# Designing a minibinder for a bacterial cytoplasmic protein

A surface that mixes oily side chains with charges of both signs poses an awkward problem. A binder has to cover the nonpolar parts while leaving each charged group either a partner or access to water. The target here, a cytoplasmic protein from Pseudomonadota (possibly a single domain of it), offers just such a site.

Target sequence: MLRAAHRHSARHADEVKSSPLCGCFYCLEIFAPDEIAEWVDEDATALCPRCGVDAVIGEMSGYPVQNTAFLRAMHQEWF

The starting binder is a helical miniprotein of 85 residues: MEEKLRKLEEIFEKIRSGSLSREERKEAYREGKKLAKEIAEELLELLEENPLAEEIKEEFEEPAEYFGFTAAMKFKKFYNEFKKL

Backbone model:
């Protein structure tokens, strides 16, 4: 589950831009995709607008990015 | 390995600090991905010697295009656990 979700944190620009909200599993913040100012990997991977880490997952992934427990579990798994 | 992990952490802190320009952040990210790949390669060599690491071996076989700081930090956690053995 958490490893499958991780695949949605990179090279995901179309998914992120089509998501109503995104979550960062490093700093645990939730934000709209239009707040994302920096992209890497040829503009395919978002950097979190709050902490700068490439730990962004969009709601279109199907994962519960607004659920704090989900973001904390991802943080614990990857950090 | 230890020096690469220290360098990786140094780059990670620079990215998080917010002090870098956009171009500096892109270069730091690129440098970090290169280090993450090098760290993964060294861990795979260590994994050949330790059957306990087999359970997370899949993480090192992910396509390199998905390697970012999240993968690098996972490799760091694994190495720190490995050292305890």
């Amino acid at each position: 589950m958490l490893r499958a979700a991780h695949r949605h944190s990179a090279r995901h620009a179309d998914e992120v831009k089509s998501s109503p909200l995104c979550g960062c599993f490093y700093c645990l913040e939730i934000f709209a995709p239009d707040e994302i100012a920096e992209w890497v990997d040829e503009d395919a991977t978002a950097l979190c607008p709050r902490c700068g880490v490439d730990a962004v997952i969009g709601e279109m992934s199907g994962y519960p990015v607004q659920n704090t427990a989900f973001l904390r579990a991802m943080h614990q798994e990857w950090f | 390995m230890e020096e690469k992990l220290r360098k990786l952490e140094e780059i990670f802190e620079k990215i998080r600090s917010g002090s870098l320009s956009r171009e500096e952040r892109k270069e730091a990210y690129r440098e970090g991905k290169k280090l993450a790949k090098e760290i993964a390669e060294e861990l795979l060599e260590l994994l050949e010697e330790n059957p306990l690491a087999e359970e997370i071996k899949e993480e090192f076989e992910e396509p390199a295009e998905y390697f970012g700081f999240t993968a690098a930090m996972k490799f760091k956690k694994f190495y720190n656990e490995f050292k305890k053995l």

Every structure and binding effect described here is computed, not measured. Each candidate makes one or more swaps in the working design, the best binder so far, and is compared with it.

1. Y66E replaces a binder loop tyrosine that only grazes the target's H6, R7 and A10. The predicted affinity roughly equals that of the working design, so the swap is set aside. The glutamate rests against target R11, while binder Y29 loses its hydrogen bond and packing with target D41. The gain and the loss may cancel.

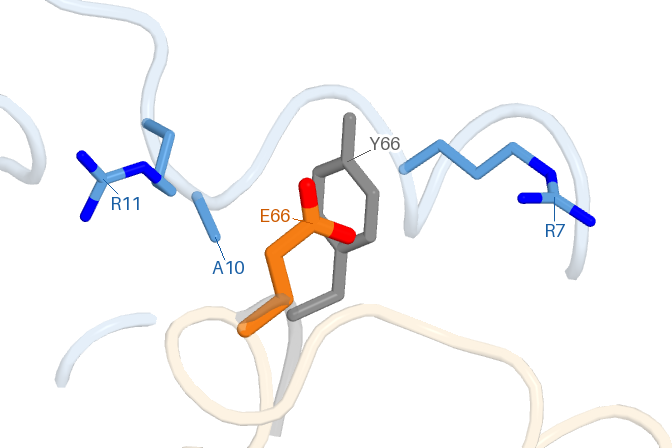
Y66E beside target R7, A10 and R11, with the old side chain in gray, the new one in orange and target residues in blue. Here and below, any dashes link polar atoms that lie close in one sampled model; only those that persist from model to model count as bonds in the text.

2. Y29H changes a tyrosine in the binder's helix 2 that lies against target V40, D41 and D54 and hydrogen bonds to both aspartates. This variant shows better predicted binding and becomes the working design. Histidine gives up D41 but touches the target's V40, L47, V53 and D54, and hydrogen bonds to its G52 backbone. The smaller ring probably fits closer to this nonpolar patch while still satisfying a polar backbone group.

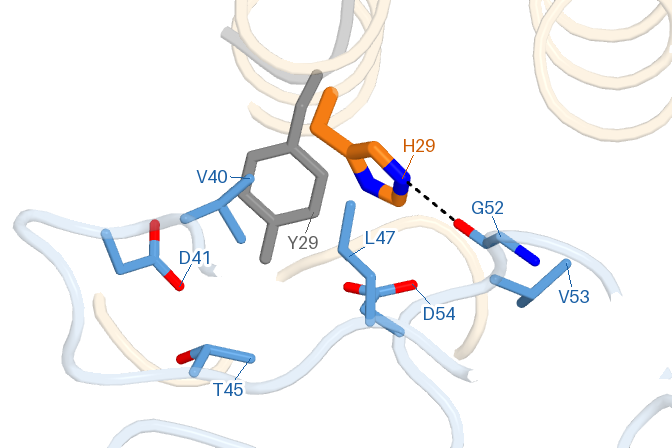
Y29H among target V40, D41, L47, G52, V53 and D54.

3. I15W and T70N come together. In binder helix 1, I15 touches target G52; in helix 4, T70 hydrogen bonds to target H6 and sits against F25, A55, W78 and F79. The pair produces a loss in predicted binding and is dropped. The tryptophan reaches target L47 and bonds to the G52 backbone, while binder R25 and H29 lose L47. The asparagine keeps the H6 bond and adds one to the target's D54 backbone, but leaves A55 and W78. Lost packing at either site could outweigh the new hydrogen bonds.

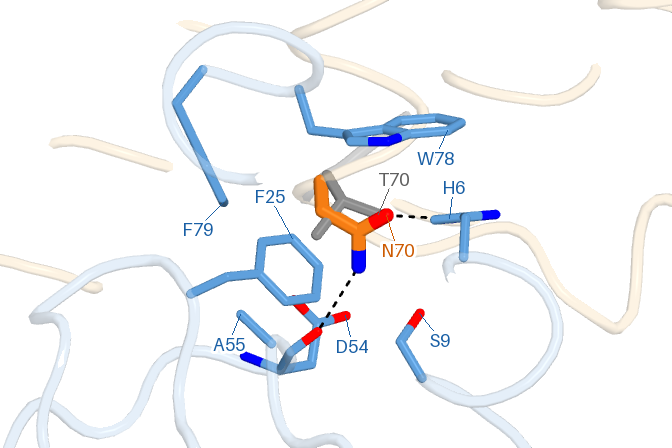
T70N with target H6, F25, D54, A55, W78 and F79.

4. H29Y restores the tyrosine where histidine meets the target around L47 and G52, and T70E puts an acid in place of the threonine by target H6, F25 and F79. The computed affinity trails far behind that of the working design, and neither swap is kept. No reliable bound arrangement emerges, so there are no contacts to read. Undoing a helpful swap and pushing a charge among aromatic rings may both contribute.

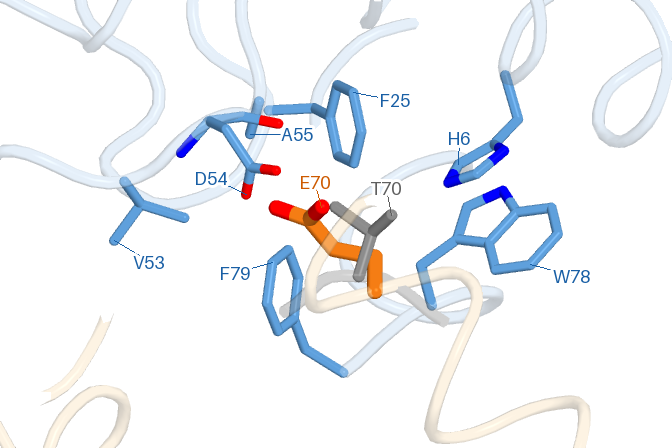
T70E with target H6, F25, D54, W78 and F79.

5. R16Y alters a helix 1 arginine that hydrogen bonds to target Y26 and leans on both Y26 and V53. The variant shows poorer predicted binding, so arginine stays. The tyrosine touches target Y26 and C51, with no hydrogen bond and no V53 contact. A rigid ring may fit here less comfortably than a flexible chain.

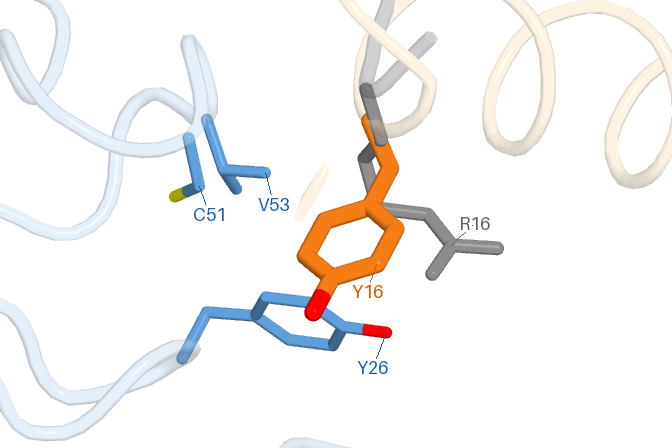
R16Y next to target Y26, C51 and V53.

6. R22P replaces a helix 2 arginine that rests against target E38. The swap produces essentially no net change in modelled binding, and the working design stands. Proline touches E38 too, although binder R16 slips off target V53. The positive charge at position 22 seems to add little.

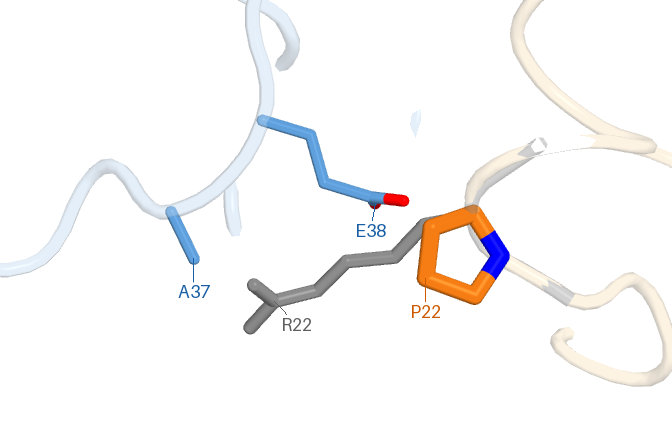
R22P near target A37 and E38.

7. I15W now comes alone, enlarging the isoleucine that touches target G52. Its predicted affinity trails that of the working design, and it is discarded. Tryptophan contacts target L47, G52 and V53 and bonds to the G52 backbone. However, binder R25 and H29 again lose L47, and binder R16 loses V53. The big ring appears to win its contacts by displacing its neighbors.

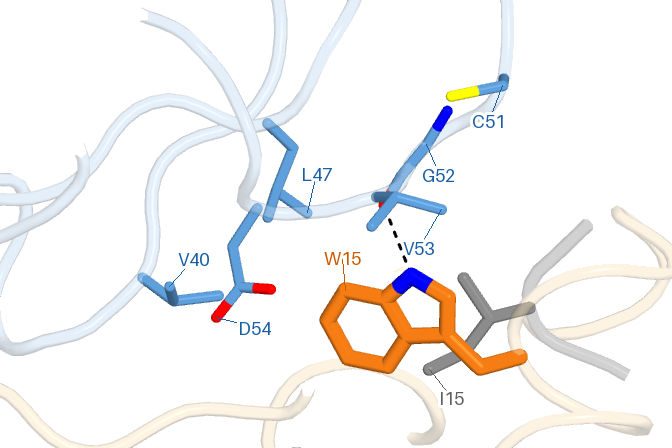
I15W with target L47, G52, V53 and D54.

8. F12V shrinks a helix 1 phenylalanine nestled against target Y26, V53 and F79. The variant shows poorer computed binding, so phenylalanine remains. Valine only brushes Y26, and binder R16, T70 and K74 also lose some packing. The short side chain probably cannot span the hydrophobic surface that the ring covers.

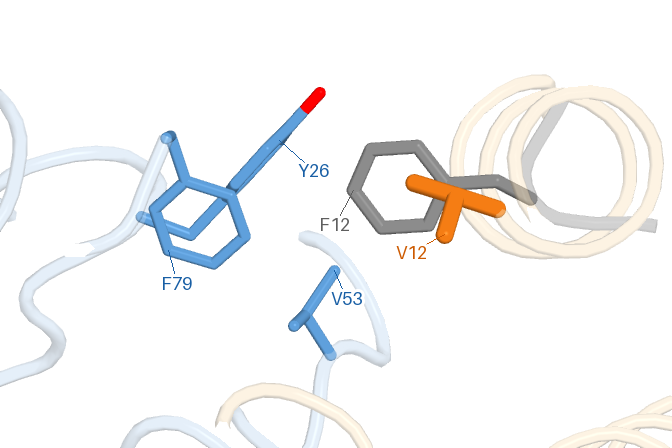
F12V facing target Y26, V53 and F79.

9. E65K reverses the charge of a binder loop residue that skims target A10 and R11, while T70I removes the hydroxyl that bonds to target H6. Together they produce a loss in predicted binding and are not kept. The lysine finds no lasting partner, and the isoleucine touches target F25, D54, A55, W78 and F79 but not H6. Binder K74 also ends up near the like charge of target R3. Either swap could be responsible.

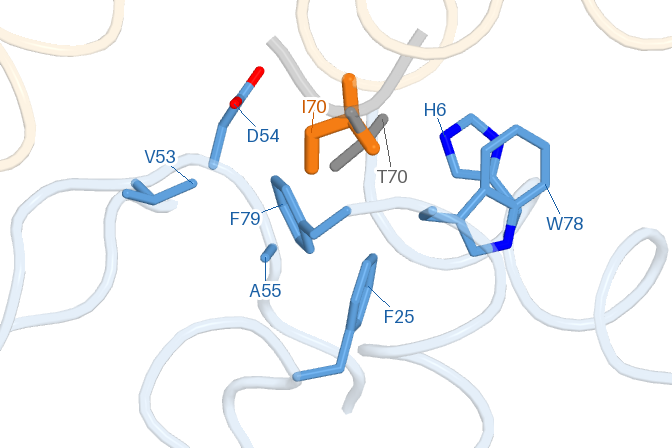
T70I among target H6, F25, D54, A55, W78 and F79.

10. K33Y replaces a helix 2 lysine that forms a salt bridge with target D41 but also sits near the positive target R11. The expected affinity falls below that of the working design, so lysine stays. Tyrosine lies against target D41 and D54 and hydrogen bonds to D54, while binder T70 loses target W78. The salt bridge is plausibly worth more than these neutral contacts, even with R11 nearby.

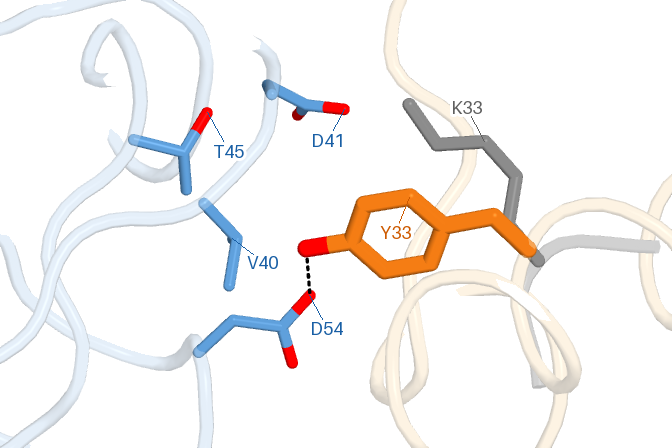
K33Y beside target V40, D41, T45 and D54.

11. R16L returns to the arginine that bonds to target Y26 and touches V53. This variant shows about the same predicted binding and is not adopted. Leucine keeps only the packing against Y26. That suggests the hydrogen bond is dispensable, and that the earlier tyrosine suffers more from its shape than from losing the bond.

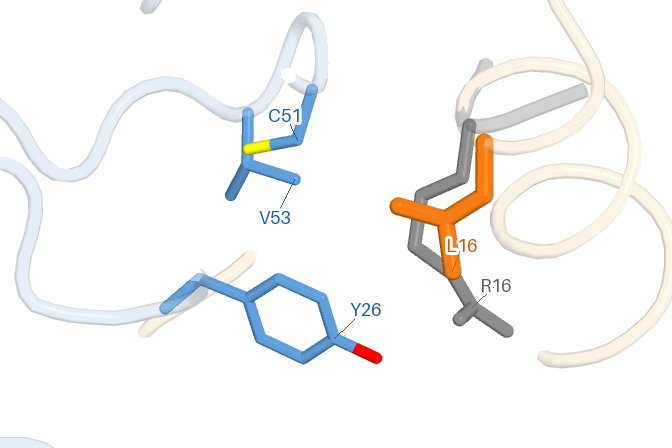
R16L next to target Y26, C51 and V53.

12. R22K trades the arginine against target E38 for another positive residue. It produces no appreciable change in computed binding, leaving the working design as it is. Lysine keeps the E38 contact, and binder E59 picks up one with target R3. With arginine, lysine and proline faring alike, position 22 looks tolerant.

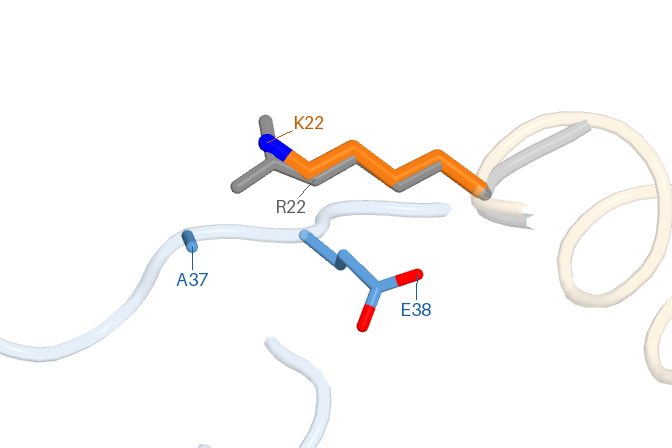
R22K near target A37 and E38.

13. F69H changes a helix 4 residue that engages target D54 through a backbone hydrogen bond. The predicted affinity trails that of the working design, and phenylalanine is retained. Histidine hardly meets D54, binder I15 loses target G52, and binder K74 loses its hydrogen bond and packing with target E77. Since histidine has the same backbone atoms, the phenyl ring may serve to hold this part of the binder in position.

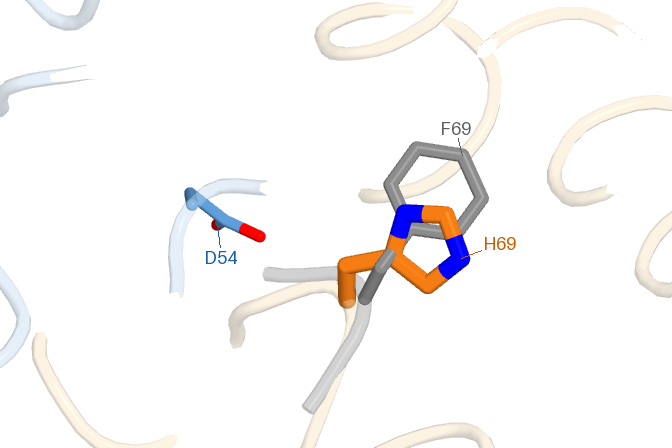
F69H beside target D54.

14. P63S replaces a helix 3 proline that has no stable contact with the target. The variant shows better predicted binding and becomes the working design. Serine makes no lasting contact either, but binder Y66 now meets target R11, and binder F67 meets target H6 and R7. Binder E59 is no longer near the like charge of target E77, though some packing against target E77 and W78 goes. Removing the proline may let the helix and the following loop settle differently.

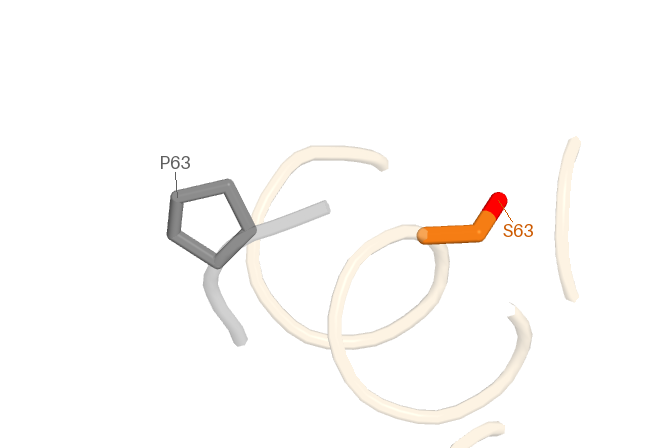
P63S with the old binder laid onto the new pose, and no target residue close enough to draw.

15. K26S shortens a helix 2 lysine that lightly touches target W39 and V40. It produces a large loss in predicted binding and is rejected. Serine still brushes V40, while binder F67, far along the chain, loses target H6, R7 and A10. The local contacts do not explain so large an effect, though a shift in how the binder sits might.

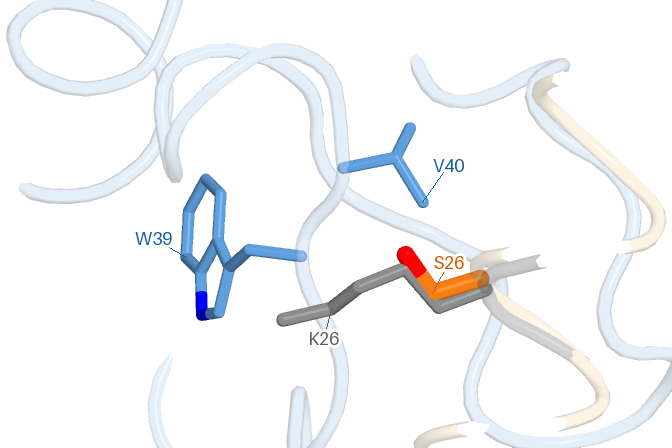
K26S near target W39 and V40.

16. R22P and T70P replace the arginine against target E38 and the threonine that bonds to target H6 and touches F25, A55 and F79. The predicted affinity exceeds that of the working design, and both swaps are kept. Binder P22 holds on to E38. Binder P70 gives up the hydrogen bond but keeps the packing and extends it to target D54 and W78. Binder S63 also reaches W78, and binder E62 and E65 form salt bridges with target R3 and R7 respectively, as binder E59 and F67 lose their contacts with those arginines. R22P alone is neutral in an earlier design, which points to T70P, although that swap is never tested by itself. Proline often suits the first turn of a helix, and its compact ring may fit well among these aromatics.

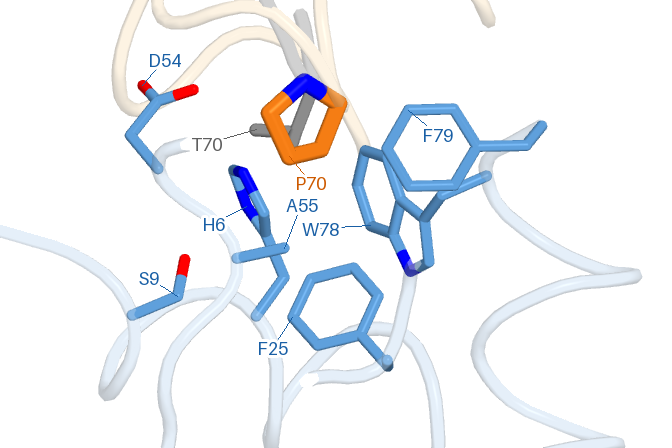
T70P among target H6, F25, D54, A55, W78 and F79.

The best design overall carries R22P, Y29H, P63S and T70P. It is predicted to bind far better than the starting binder, with a confidently modelled interface.

Final sequence: MEEKLRKLEEIFEKIRSGSLSPEERKEAHREGKKLAKEIAEELLELLEENPLAEEIKEEFEESAEYFGFPAAMKFKKFYNEFKKL

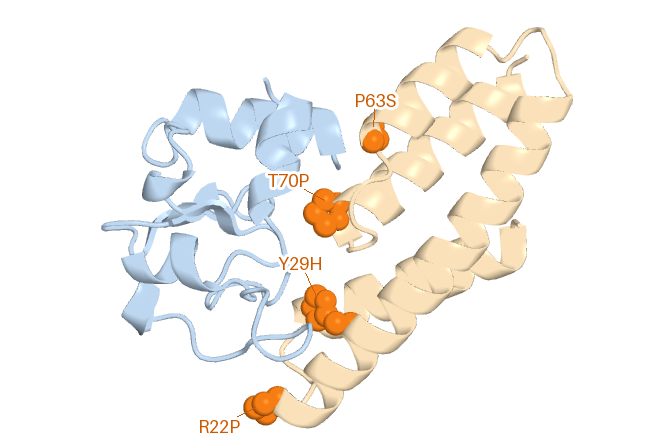
The whole final complex, with the target in pale blue, the binder in pale orange and the side chains that differ from the start as orange spheres.

The predictions favor a binder that covers this target's nonpolar patches with side chains of well-matched size. That means a large hydrophobic ring at binder position 12, against target Y26, V53 and F79, and histidine over tyrosine at 29, by target L47 and the G52 backbone. At 70, the best design places a compact proline against target H6, F25, W78 and F79. Around these contacts, binder R25, K33 and K74 pair with target E38, D41 and E77, while binder E62 and E65 meet target R3 and R7.

The predictions also favor binder K26, S63 and F69, which matter more than their modest direct contacts suggest. Position 22 is permissive, and 16 accepts leucine as well as arginine. They argue against tryptophan at 15, tyrosine at 16 or 33, and shortening 12 or 26. Asparagine, glutamate and isoleucine at 70 appear only in unfavorable pairs of swaps, so they warrant caution without being ruled out. Extra hydrogen bonds are a poor guide to predicted affinity here when they cost existing packing or a salt bridge.